Q: A tyrosine sits beside a histidine in a loop among the helices of the target, a DUF2240 family protein from Thermoplasmata, possibly just one domain of it. How does a nanobody fare against that surface?

The target sequence is: MNELKTLVAFVFQRSGKEKMKEKDFYMLLSFELGWLTPGEGLKVIEKAIEENLMERENGELRPTFDHKSEEIPLGFTFNREMLGEMEGDLFTRICAKIVNDGGTGEKKVRGEIQRMAERLHVYPEVAALVVARKNNIDIGEFMDEAKRFVEES

The starting nanobody, numbered sequentially along its chain, is: QVQLVESGGGSAQPGGSLRLSCAVSGSDSFRIALGWFRQAPGKQRELVARIRFPSSSTNYADSVKGRFTISRDNGWNTVYLQSNSLKPEDSAVYYCNVMVIDLDELERVDYWGQGTQVTVSS

A model of the two together, with the target as the first chain:
Amino acid sequence: MNELKTLVAFVFQRSGKEKMKEKDFYMLLSFELGWLTPGEGLKVIEKAIEENLMERENGELRPTFDHKSEEIPLGFTFNREMLGEMEGDLFTRICAKIVNDGGTGEKKVRGEIQRMAERLHVYPEVAALVVARKNNIDIGEFMDEAKRFVEES
Amino acid sequence: QVQLVESGGGSAQPGGSLRLSCAVSGSDSFRIALGWFRQAPGKQRELVARIRFPSSSTNYADSVKGRFTISRDNGWNTVYLQSNSLKPEDSAVYYCNVMVIDLDELERVDYWGQGTQVTVSS
């Protein structure tokens, strides 16, 4: 099931509109529904455009498919875990958080992660979590995904 | 906190087989190795078999190579030791072990089960 396509259809079906402003789209996901932050809602927009599920024209968004005929599963929701599966691999996202929250350059962070992975003999993703904790960075958002990653490998 | 419960121990005759199982539970740790150790009376605890991350590589003590096989389930919730061609020298208490990464100490930590007795008659 393509959850991003379902989400786009859900938003436009709920609004009853054929197009809407970008602000209205991400504010619905964040403040009205509480599913995502406004920044995460912006990421949904860019991913949907990249996947050709929406078009941007004159500051407004419209679906590229017959959104009215799309079936929305009962109890459908969309969360940051689903968004994370669309943005990039786990290692890249953890590394970005260390850089952004720690104020340290990407090259230095990657080097520290590599040394930690060698020292502890673990996957780079686990080593990245250790480095994040060493630098007092909150990693709670990654824990469930990281555990699944290790268990499925 | 990680908890380990062994089962499958007991008595066997020489040349027989036993399958040891270890249920591994705990929500807050990253498991990086699963293994079996054993300790005979008056001897030090020794490695029998281990599976490590990454690549799930295996290591065996020389004394059990070709006779014992370590394996795990897909979820890393259970580790097994298939012990074939048993010898009286294999008699020992067998301990399940898991090595985890402790994110508060930034180090590898071992957890141990209570042990299960394996006795191979002479």

A: Every structure and outcome here comes from computation, with no assay behind it. The starting nanobody has no reliable predicted placement on the target. It is the first template, the best design so far, against which a variant is judged.

Q: Is there any binding benefit from F30->I in CDR1?

A: Yes, a predicted benefit, and this becomes the template. The binder now settles into place, with I30 against target M143 and V150. A compact, branched side chain plausibly fits this nonpolar helical surface better than a ring.

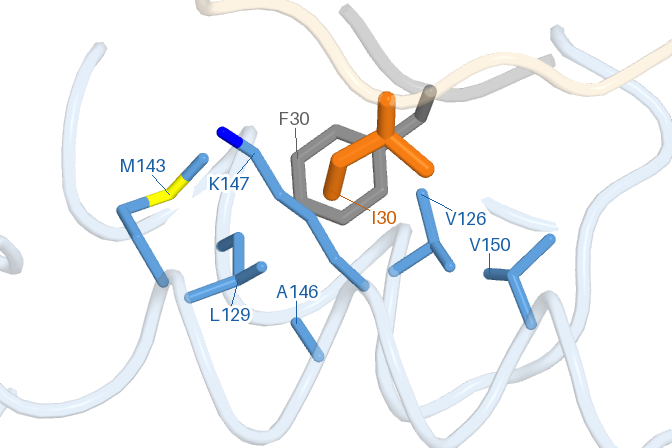
F30->I near target M143 and V150, with the old side chain gray, the new one orange and target residues blue. Here and below, any dashes link polar atoms that lie close in one sampled model; the description keeps to bonds found in a majority of the models.

Q: Could D28->W with I30->F weaken the interaction?

A: Yes, it likely weakens it, so the template stays. D28 only grazes target M143 and K147, but I30 rests on the nonpolar patch, and the variant cannot be placed reliably. Restoring the starting phenylalanine is the natural suspect, though W28 may contribute.

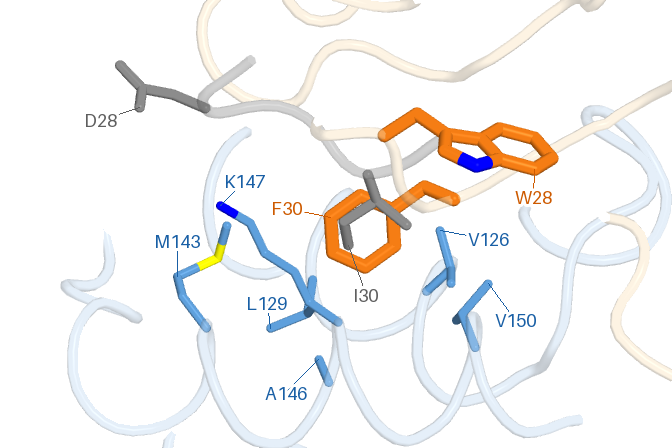
I30->F and D28->W near target M143, K147 and V150.

Q: After L103->F in CDR3, does the binder hold the target more or less avidly?

A: More avidly, the prediction suggests, and F103 is kept. Leucine lies against target L129, V130, R133 and M143; phenylalanine retains these and reaches I139, probably filling the hydrophobic pocket more fully. Binder L106 also gains contact with target R133.

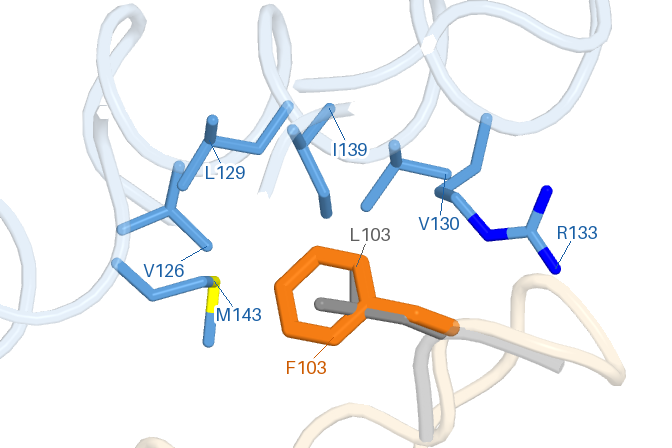
L103->F among target L129, V130, R133, I139 and M143.

Q: Predict the consequence of I101->L with F103->Y for target engagement.

A: Probably far weaker engagement, so both are dropped. I101 brushes target L120, V122, V126 and V130, F103 occupies its pocket, and the variant has no dependable pose. Burying a hydroxyl could be costly, as could shifting the branch point at 101, but the two aren't separated.

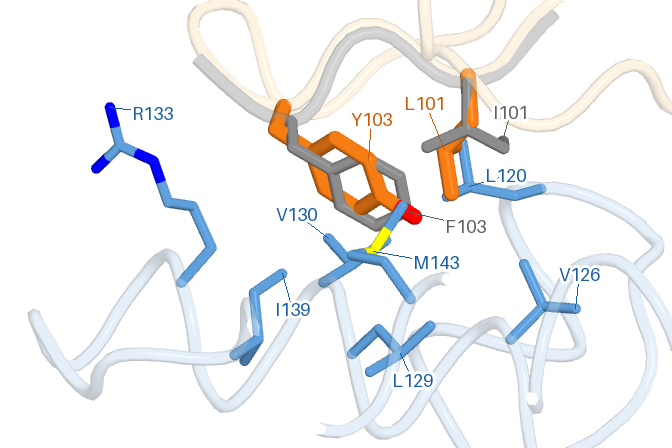
F103->Y and I101->L near target V126, L129, V130 and I139.

Q: Does combining D28->G, S29->F and P54->L compromise binding relative to the template?

A: Yes, severely in the prediction, and the template stands. In it, D28 forms a salt bridge with target K147, S29 skims that lysine, and P54 in CDR2 leans on target Y123. The variant finds no convincing placement, and no single mutation can be blamed.

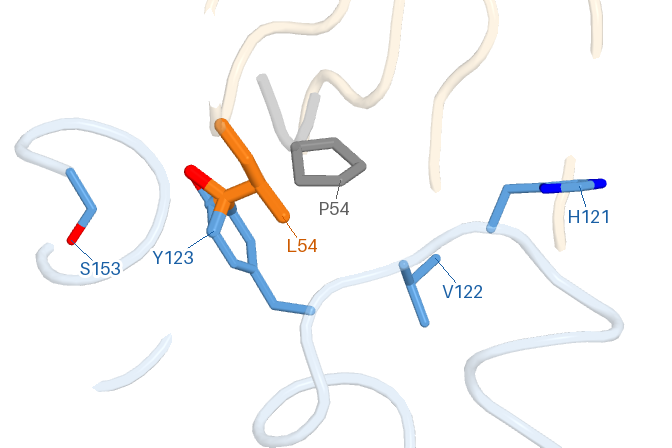
P54->L beside target H121, V122 and Y123.

Q: Any binding benefit from S29->Y, I30->W and E107->I?

A: None. The set is a large predicted liability and is discarded. The template has S29 near target K147, I30 against target V126, M143 and V150, and E107 paired with target R119. The variant's pose is unresolved, perhaps because big rings crowd CDR1 or because isoleucine cannot complement the arginine.

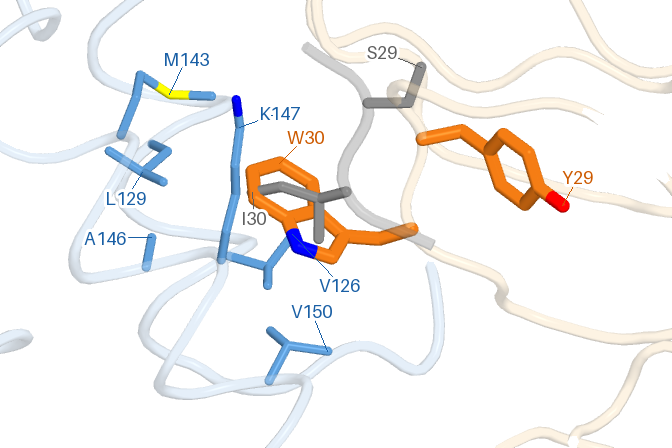
I30->W and S29->Y near target V126, M143, K147 and V150.

Q: Could D28->N weaken the interaction?

A: Unlikely; it should stay similar, and the template keeps D28. The salt bridge to target K147 fades to a light touch, while binder I101 sits more firmly on target V126. That charge pair appears dispensable.

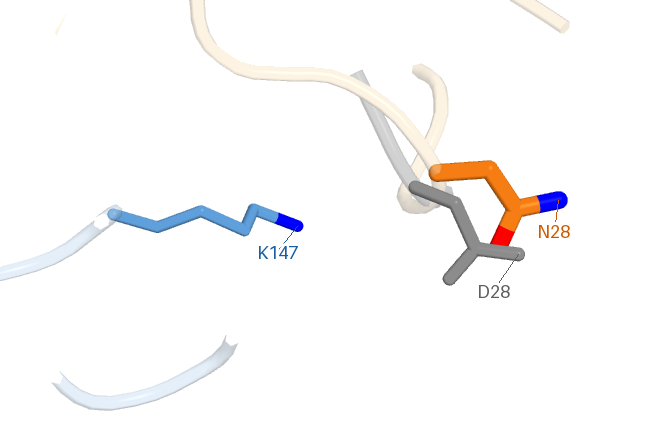
D28->N beside target K147.

Q: After S27->L, D28->E and I101->F, is binding more or less avid?

A: Far less avid, as modelled, so nothing carries forward. The template has a backbone hydrogen bond between S27 and target K147, plus the D28 salt bridge, but the variant cannot be positioned with confidence. A ring at 101 may be too large beside target V126 and V130, though the CDR1 mutations could also be responsible.

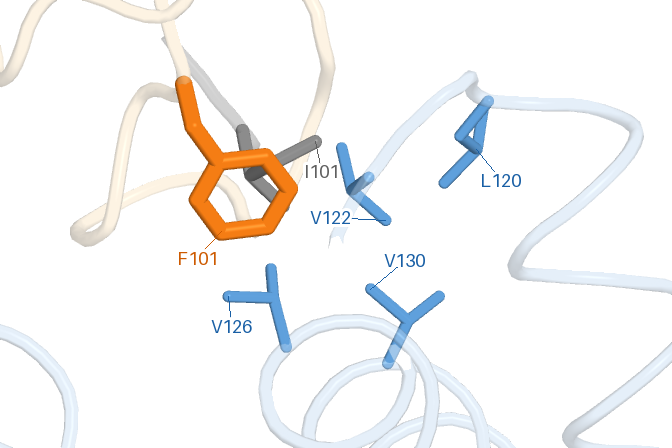
I101->F among target L120, V122, V126 and V130.

Q: What do you predict for engagement with R31->V and R108->S?

A: Probably stronger engagement, and both enter the template. The contacts don't explain it: position 31 skims target V150 either way, S108 touches target L120 less than arginine does, and binder F53 loses its packing with target Y123. Shedding positive charge might help near a site rich in arginine and lysine.

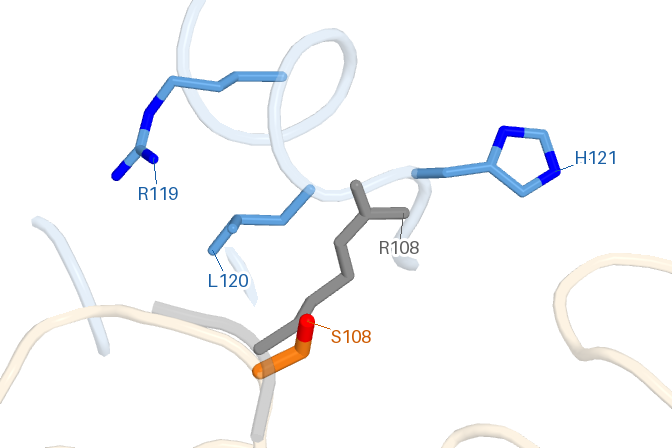
R108->S near target R119, L120 and H121.

Q: Do I32->E, R52->L and P54->L together compromise binding?

A: Yes, heavily by prediction, so the template is unchanged. I32 lies on target V122, R52 meets target H121 and hydrogen bonds to the backbone of target L120, and P54 covers the target loop from H121 to Y123. No credible pose remains. A carboxylate against valine is one plausible cause, and losing the polar side chain at 52 is another.

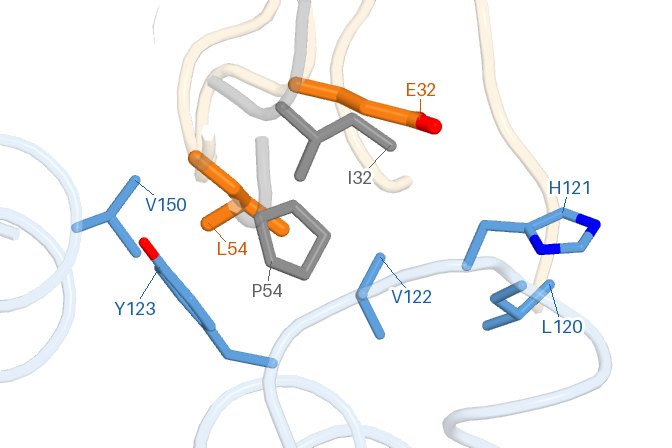
P54->L and I32->E near target H121, V122 and Y123.

Q: Is there a binding benefit from L106->T?

A: None; it's a predicted liability, and L106 stays. Threonine keeps the backbone hydrogen bond to target R119 and the contact with target V130, and adds a further hydrogen bond to R119. But it no longer packs against target R133 and K134. Covering their long aliphatic stems seems worth more than the added bond.

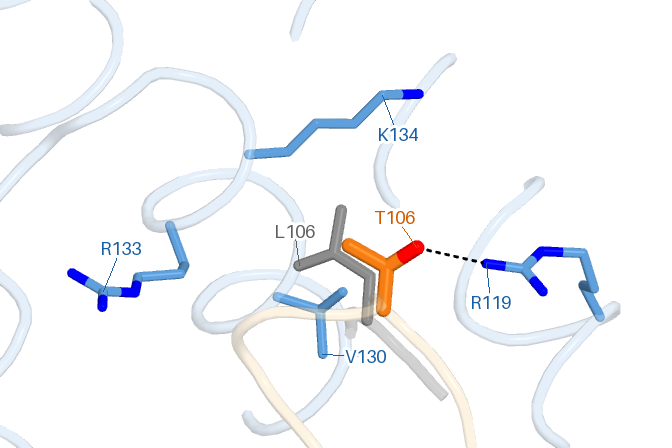
L106->T near target R119, V130, R133 and K134.

Q: Could S55->D with E107->D weaken the interaction?

A: Unlikely; it should remain about level, and neither is adopted. The shorter acid at 107 still pairs with target R119, and position 55 goes from grazing target Y123 to a backbone hydrogen bond with it. Small gains at binder D28 and I101 accompany lost packing between binder R52 and target H121.

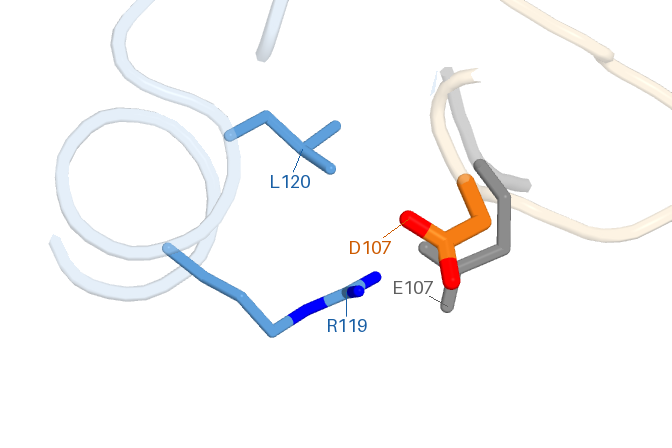
E107->D beside target R119 and L120.

Q: With P54->L and S55->G, does the binder grip more or less avidly?

A: More avidly, it seems from the prediction, and both are kept. L54 lies against target H121 and Y123, giving up proline's contact with V122, and G55 makes a backbone hydrogen bond to Y123. The backbone bond to target K147 passes from binder S27 to D28, and I101 firms up on target V126. A more flexible CDR2 may settle better on this loop. L54 also appears in two unfavorable variants, so its company evidently matters.

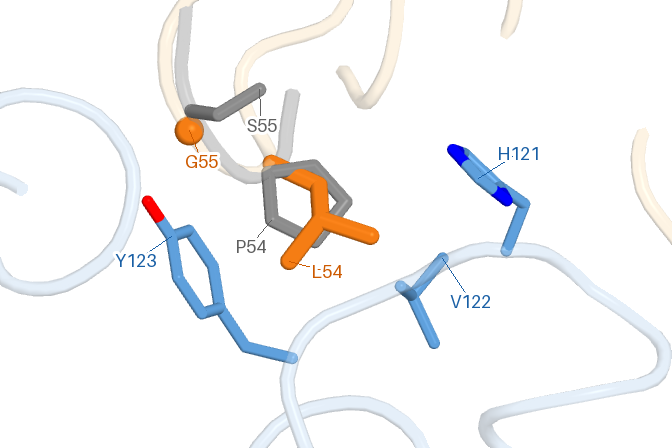
P54->L and S55->G against target H121, V122 and Y123.

Q: Predict how S29->G, I32->P and G55->L affect engagement.

A: Probably much weaker engagement, so the template holds. G29 loses a faint contact with target M143, P32 still meets target V122, and L55 keeps its bond to target Y123 while reaching target E22. Binder R52 and I101 lose packing on target H121 and V126. These modest shifts hardly explain the drop; moving glycine and introducing proline may distort the loops.

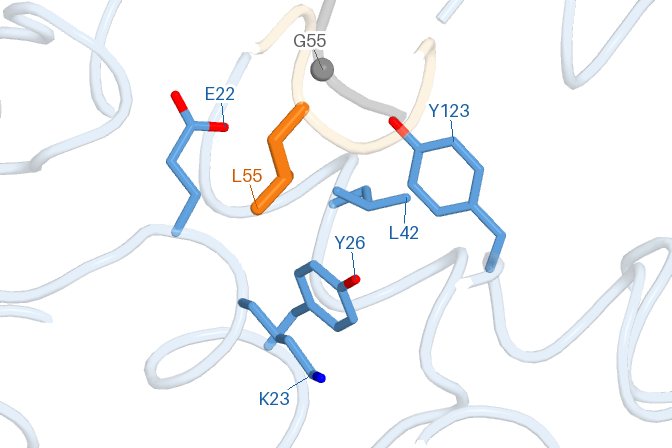
G55->L near target E22 and Y123, with the old binder laid onto the new pose.

Q: Does S29->F with L106->T compromise binding relative to the template?

A: Yes, the predicted loss is large, and both are rejected. F29 merely brushes target K147, and binder D28 loses its backbone bond there. T106 touches target R133 and K134 this time, but loses V130 and the backbone bond to R119. New contacts from binder I30 to target A146 and binder W76 to target E151 don't compensate. Threonine is unfavorable alone, and F29 may add to the cost.

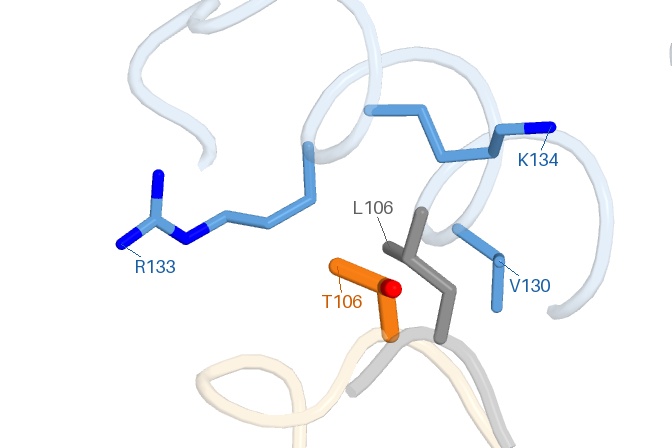
L106->T near target V130, R133 and K134.

Q: Any binding benefit from F53->S, F103->W and L106->W?

A: Yes, a predicted benefit, and all three join the template. W103 meets the same pocket residues as phenylalanine, perhaps filling the space more completely. W106 keeps the backbone bond to target R119 and lies on K134, but releases V130 and R133. S53 only skims target Y123 and V150, where phenylalanine presses on V150. Credit belongs to the set.

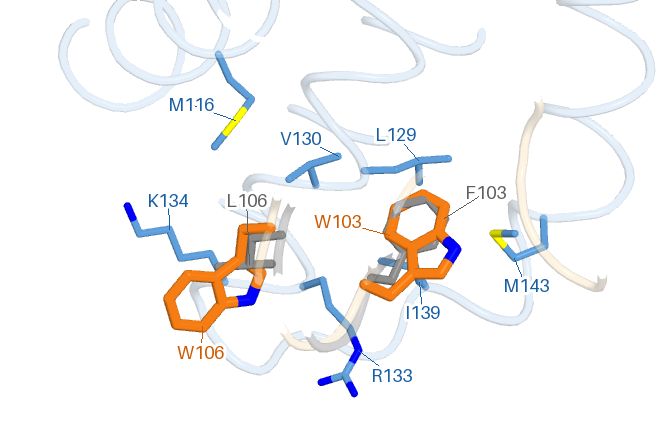
F103->W and L106->W near target L129, V130, R133, K134 and I139.

Q: Could I30->R weaken the interaction?

A: Yes, it likely weakens it greatly, so I30 remains. Isoleucine nestles against target V126 and M143, whereas the arginine variant has no trustworthy pose. A long, charged side chain presumably suits this snug nonpolar patch poorly.

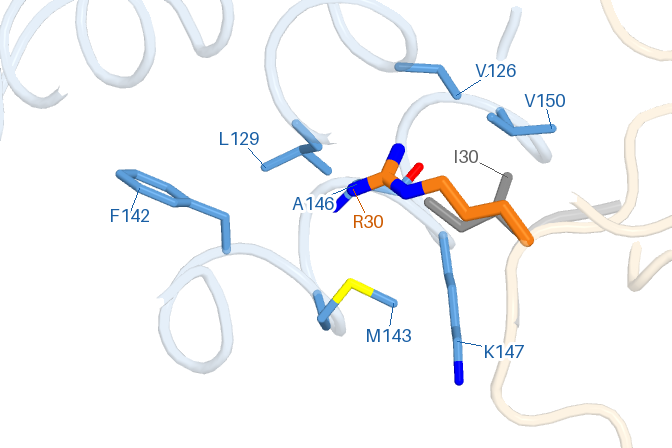
I30->R near target V126, M143 and V150, with the variant laid onto the earlier design's pose.

Q: After R52->Q, is binding more or less avid?

A: Apparently neither; predicted binding looks unchanged, and R52 stays. Glutamine preserves the packing against target H121 and adds a hydrogen bond to it, so the positive charge seems unnecessary.

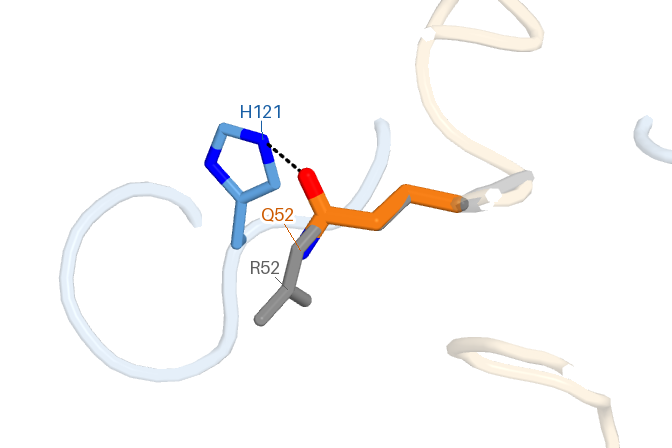
R52->Q beside target H121, with the old binder laid onto the new pose.

Q: Which design is best overall?

A: The one carrying F30->I, R31->V, F53->S, P54->L, S55->G, L103->W, L106->W and R108->S. Its predicted binding is far better than the start's, and its modelled interface is confident.

Its sequence is: QVQLVESGGGSAQPGGSLRLSCAVSGSDSIVIALGWFRQAPGKQRELVARIRSLGSSTNYADSVKGRFTISRDNGWNTVYLQSNSLKPEDSAVYYCNVMVIDWDEWESVDYWGQGTQVTVSS

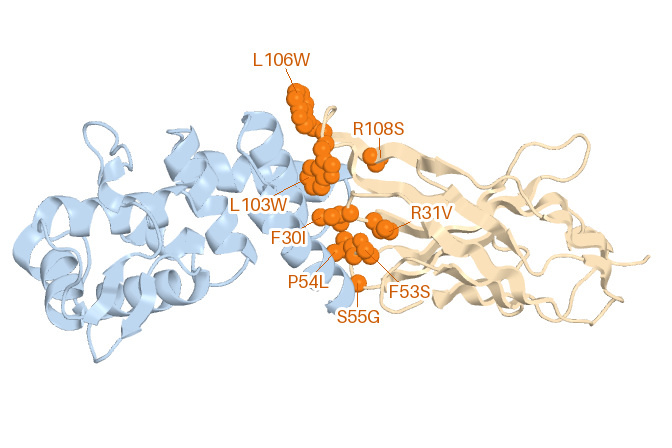
The final complex, with the target pale blue, the binder pale orange and side chains that differ from the start as orange spheres.

Q: What does this target want from a binder?

A: The predictions favor a hydrophobic center, with a compact isoleucine at binder 30 against target V126 and M143, and a large aromatic at 103 in the pocket of target L129, V130, R133, I139 and M143. Binder I32 and I101 support these on target V122, V126 and V130, though neither is varied alone.

Around that center, they favor binder L54 with G55 on the target's H121 to Y123 loop, arginine or glutamine at 52, and leucine or tryptophan at 106, reaching target K134 and bonding through its backbone to target R119. Binder D104 and E107 pair with target R133 and R119, and framework W76 rests on target E151, although these contacts aren't tested individually. The charge at binder 28 appears optional.

The predictions most clearly disfavor arginine or phenylalanine at binder 30 and threonine at 106. Aromatics at 29, tyrosine at 103, replacements for I32 or I101, and leucine at 55 occur only in unfavorable combinations, so they call for caution without being individually to blame.